# A nanobody against an Asp23/Gls24 family protein

A loop leucine, met by several nanobody side chains at once, marks this site on an Asp23/Gls24 family envelope stress response protein from Streptomycetaceae. A helix bearing two glutamates lies to one side of it and a strand to the other. None of these binders has been made or tested, so all structures and outcomes are computed.

Target sequence: MNPMTGSPQERGTELAVARAVAAVPGVAYLSPRLTDRLRSRTAPGVTVRLHTAPDRWEVAIALAVRTGHQAARTAQQVREAVTEAVHSTYPQTLTTPVRVTVTVTAIV

Starting nanobody: QLQLVESGGGLVQAGGSMRLSCAASGSFSEYVMGWHRQAPGKQRELVAVLRILTMLYDDSVKGRFTISRDNTKNTVYLQMNSLKVEDTAVYYCARINVENMAKYYWGQGTQVTVSS

Numbering runs sequentially along each chain and follows no antibody scheme. Each variant is made from and compared with the baseline, the best design so far.

## Around the target's L94 loop

Would swapping the baseline for the T54D, M55W variant improve binding? In CDR2, T54 rests against target S88, P91 and L94, while M55 grazes the last two.

No, a large setback is predicted, with no reliable placement of the nanobody. Burying aspartate's charge beside proline and leucine may be costly, though the tryptophan could also contribute.

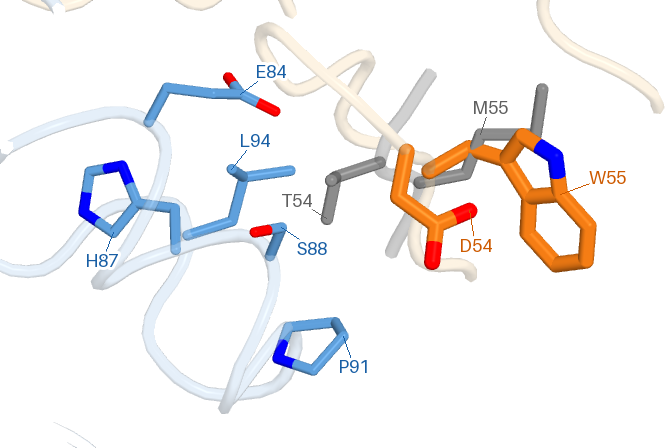
T54D and M55W on the baseline pose near target S88, P91 and L94, with old side chains gray, new ones orange and target residues blue. The close-ups each come from a single predicted structure, whose polar contacts are dashed; only those that persist from model to model count as bonds in the text.

What do E30G, L56A and Y104R do to the interaction? E30 in CDR1 sits near the like-charged target E80, L56 in CDR2 lies against target Q92 and L94, and Y104 in CDR3 brushes target T95.

They are predicted to loosen it greatly, leaving the binding geometry uncertain. Shortening L56 plausibly uncovers the target loop, but its share of the loss is unknown.

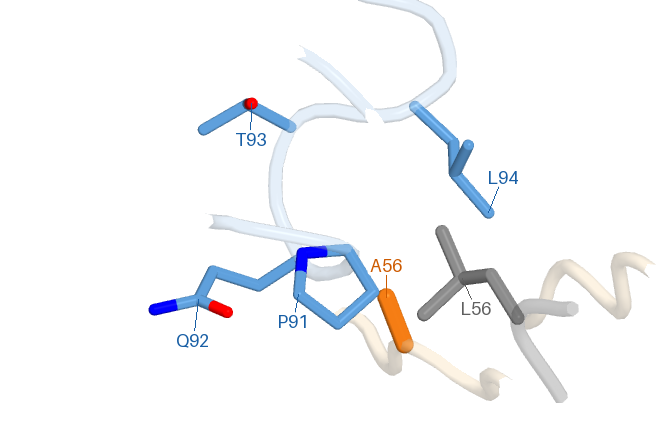
L56A beside target Q92 and L94.

Are V32F and N100Y changes to keep, cut or shrug at? V32 in CDR1 touches target L94, and N100 in CDR3 forms a backbone hydrogen bond with target V98.

Cut; predicted binding worsens sharply, and no convincing complex emerges. A backbone bond needs no particular side chain, so the trouble may be finding room for either aromatic ring.

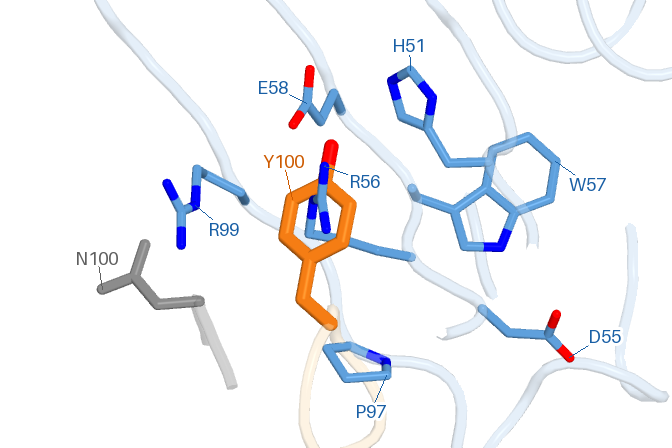
N100Y overlaid on the baseline pose near target R56, P97 and R99.

## CDR2 and its neighbors, between helix and loop

Is the R51L, I96R, Y104L variant a gain, a loss or neutral? R51 in CDR2 lies along target T83 and E84, forming a salt bridge with the latter, while I96 and Y104 in CDR3 skim target T95.

It is a large computed loss, with no dependable new contacts. Leucine cannot pair with the helix's negative charge, which is one possible cause.

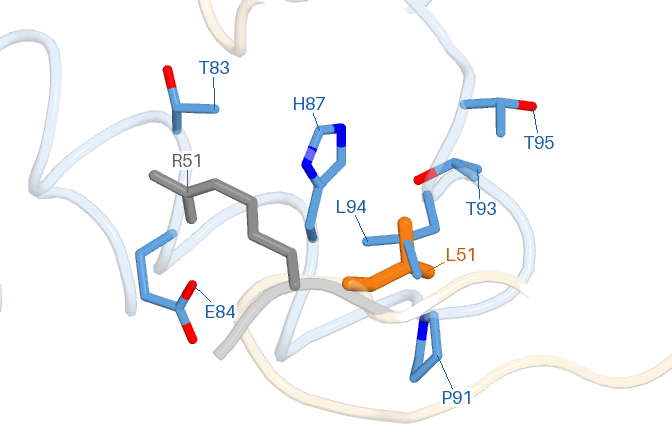
R51L on the baseline pose beside target T83 and E84.

Do V49M, T54Q and A102M make a weaker or a stronger binder? V49 in CDR2 meets target L94, T54 meets target S88, P91 and L94, and A102 in CDR3 sits against target P97.

The prediction is a much weaker binder whose position is unclear. All three side chains grow longer where the surfaces already touch, which suggests crowding.

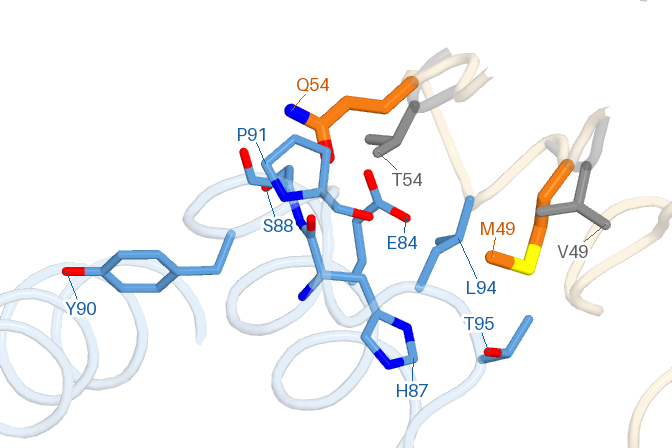
T54Q and V49M on the baseline pose near target S88, P91 and L94.

Would trading the baseline for E30Y, V49W and L50V improve matters? Binder E30 is near target E80, V49 contacts target L94, and L50 only just reaches that leucine.

No, this is a major predicted setback, without a trustworthy pose. Tryptophan may be too bulky beside L94, outweighing any relief from removing the negative charge at 30.

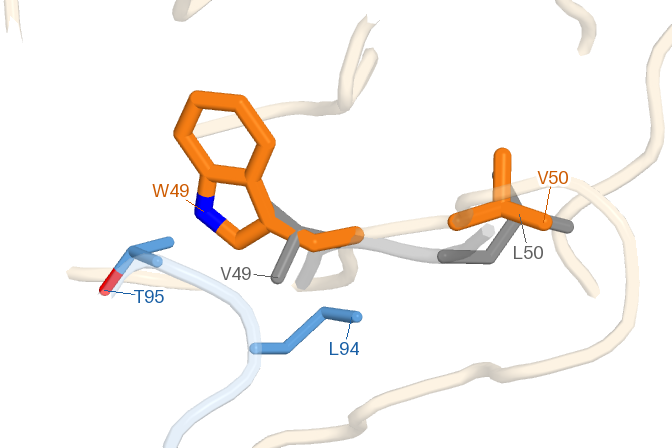
V49W and L50V near target L94 and T95.

## CDR3 along the target strand, with CDR2 alongside

What is the call on V98D and A102D: keep, cut or indifferent? Binder V98 nestles among target H87, T95 and T96 and bonds, backbone to backbone, with the target's own V98. Binder A102 touches target P97.

Cut; modelled binding is far worse, and the nanobody cannot be placed with confidence. Aspartates here would probably have to shed water without gaining good charge partners.

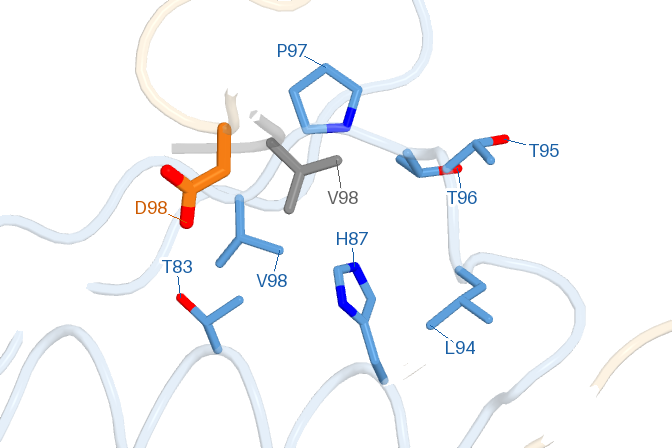
V98D on the baseline pose among target H87, T95 and T96.

Do T54V and Y104W count as gain, loss or neutral? Binder T54 contacts target S88, P91 and L94, whereas Y104 hardly reaches target T95.

They count as a heavy predicted loss, with no clear bound arrangement. Valine is about threonine's size, so the lost hydroxyl may matter, but the larger ring at 104 could equally be responsible.

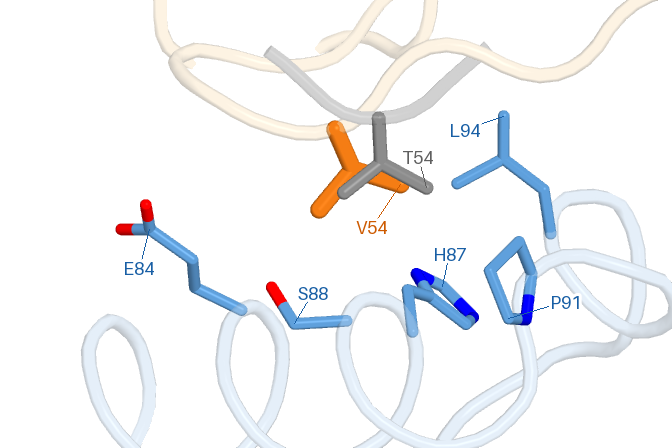
T54V beside target S88, P91 and L94.

Might E99F and M101T leave the binder weaker, stronger or equivalent? In CDR3, E99 makes only glancing contact with target Q76 and V98, as M101 does with target P97.

It is predicted to be stronger, and both changes enter the baseline. F99 now lies against target T83, while T101 still only grazes P97. Replacing a negative charge near the acidic helix with a ring that can cover it is a likely explanation, although neither change is tried alone.

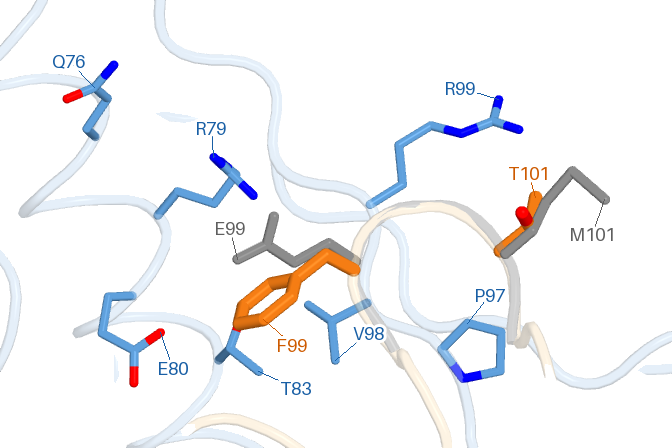
E99F and M101T with target Q76, E80, T83 and P97.

Would replacing this baseline with the T54W, V98L variant improve binding? Binder T54 now rests on target P91 and L94, and binder V98 on target H87 and T95, with its backbone bond intact.

No, the computed setback is large and the pose unresolved. Both side chains grow, and either may overfill a snug space.

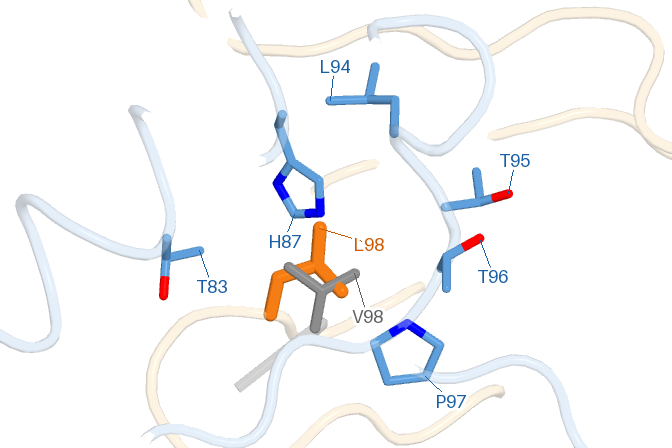
V98L near target H87 and T95.

How do L56N, V98L and N100W affect the interaction? Binder L56 covers target Q92 and L94. Binder V98 touches target H87 and T95 and, like N100, bonds to the backbone of target V98.

The modelled interaction loosens drastically, leaving no reliable contacts to inspect. Asparagine may be too polar for L94, and extra bulk in CDR3 could disturb the backbone pairing.

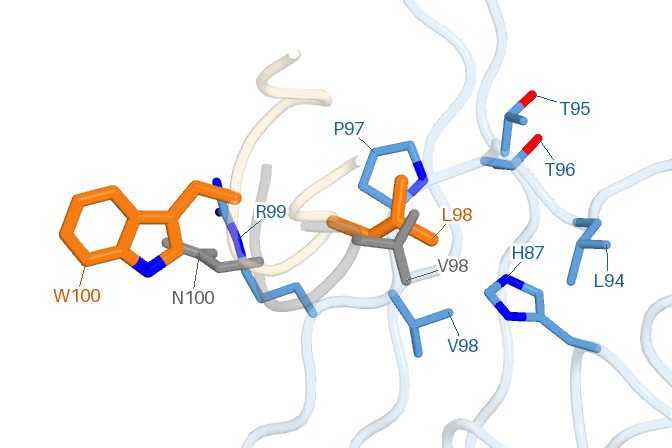
V98L and N100W on the baseline pose along target T95, P97 and V98.

## The acidic helix and the rim of the loop

Should R51W and Y104F be kept, cut or treated with indifference? In this baseline, R51 forms salt bridges with target E80 and E84, and Y104 lightly touches target T95.

Cut; expected binding falls steeply, and no credible pose appears. Losing both salt bridges seems the likelier cause, though the change at 104 cannot be excluded.

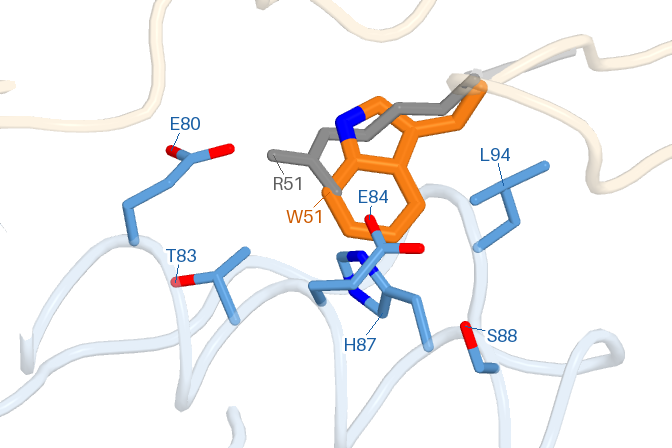
R51W on the baseline pose near target E80 and E84.

Which describes L50R, R51E and A102E: gain, loss or neutral? Binder L50 skims target L94, R51 pairs with target E80 and E84, and A102 leans on target P97.

A large loss is predicted, with the complex poorly defined. Glutamate at 51 would be expected to turn attraction into repulsion, and the other changes put charges beside nonpolar residues.

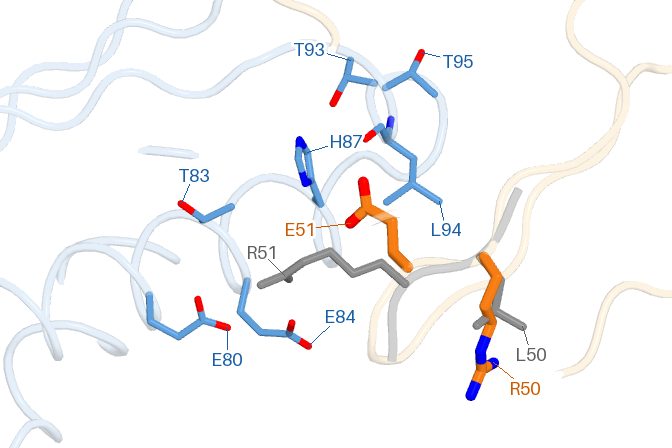
R51E and L50R on the baseline pose near target E80, E84 and L94.

Is the binder weaker or stronger with V49A and I52S? In CDR2, V49 sits against target L94, while I52 by now only brushes target E84.

It is stronger in the prediction, and this variant becomes the baseline. A49 makes faint contact with target L94 and T95, and S52 still just reaches E84. These contacts do not explain the gain, though serine may suit the acidic surroundings better than isoleucine.

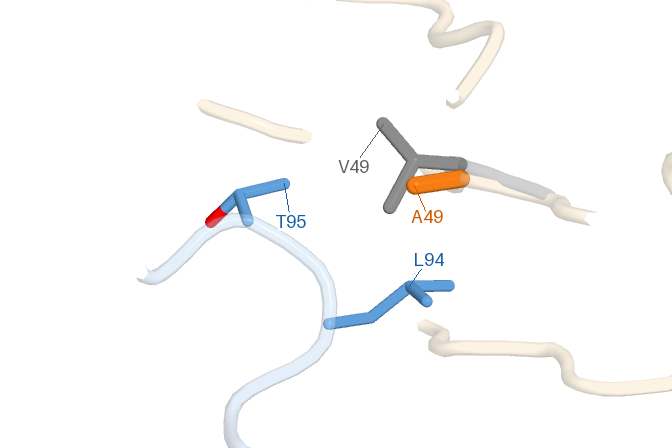
V49A beside target L94 and T95.

Would adopting I96F and Y104E improve on the baseline? Both original CDR3 residues sit at the fringe of target T95.

No, it would be a severe predicted setback, with no dependable placement. Such slight contacts cannot account for it; perhaps these residues help shape CDR3.

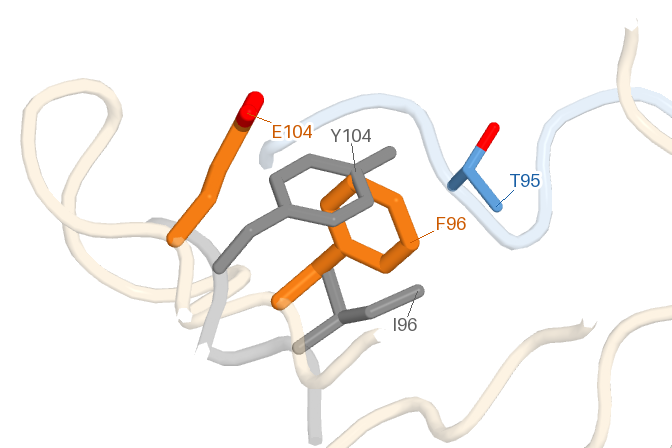
I96F and Y104E near target T95.

What happens to the interaction with E30R, A49V and M55I? Binder E30 has no lasting target contact in this baseline, A49 grazes target L94 and T95, and M55 grazes target P91 and L94.

It is predicted to tighten, and all three changes are kept. R30 forms a salt bridge with target E80, the restored V49 fits against L94 and T95, and I55 remains peripheral. The charge pair and closer packing may both help, but their effects cannot be separated.

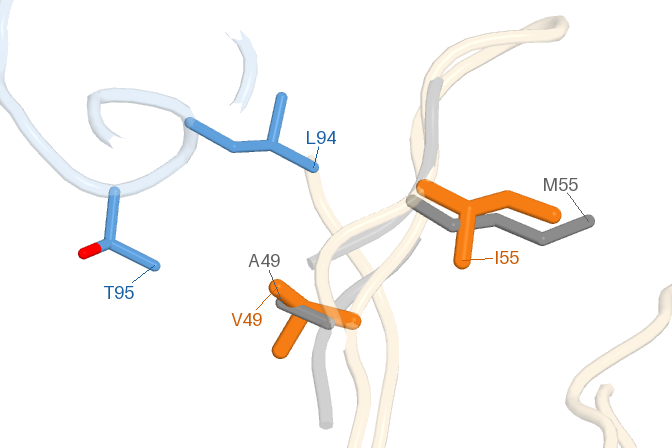
A49V and M55I near target L94 and T95.

## The whole interface

The best design is this last variant, with far better predicted binding than the start and a confidently modelled interface. It carries E30R, I52S, M55I, E99F and M101T.

Final nanobody: QLQLVESGGGLVQAGGSMRLSCAASGSFSRYVMGWHRQAPGKQRELVAVLRSLTILYDDSVKGRFTISRDNTKNTVYLQMNSLKVEDTAVYYCARINVFNTAKYYWGQGTQVTVSS

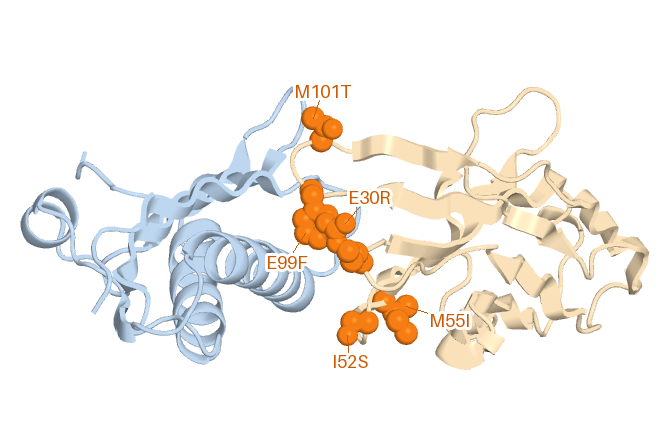
The final complex, with the target pale blue, the binder pale orange and side chains that differ from the start as orange spheres.

What does this target want from a binder?

The predictions favor modestly sized side chains around target L94: nonpolar V32, V49 and L56, together with T54. Alanine is also tolerated at 49. Along the target strand, they favor backbone hydrogen bonds from binder V98 and N100, with that valine against target H87 and T95 and a small A102 against target P97.

At the acidic helix, they favor a positive R30 paired with target E80 and an aromatic F99 over target E80 and T83. Binder R51 also seems worth retaining: it is not among the final design's main contacts, but every variant replacing it fares far worse.

Because the changes always come in groups, advice on single positions is an inference. With that caution, the predictions favor avoiding extra bulk at binder positions 32, 49, 54, 98, 100 and 102, a shortened or polar side chain at 56, and negative charge at 51, 54, 98 or 102.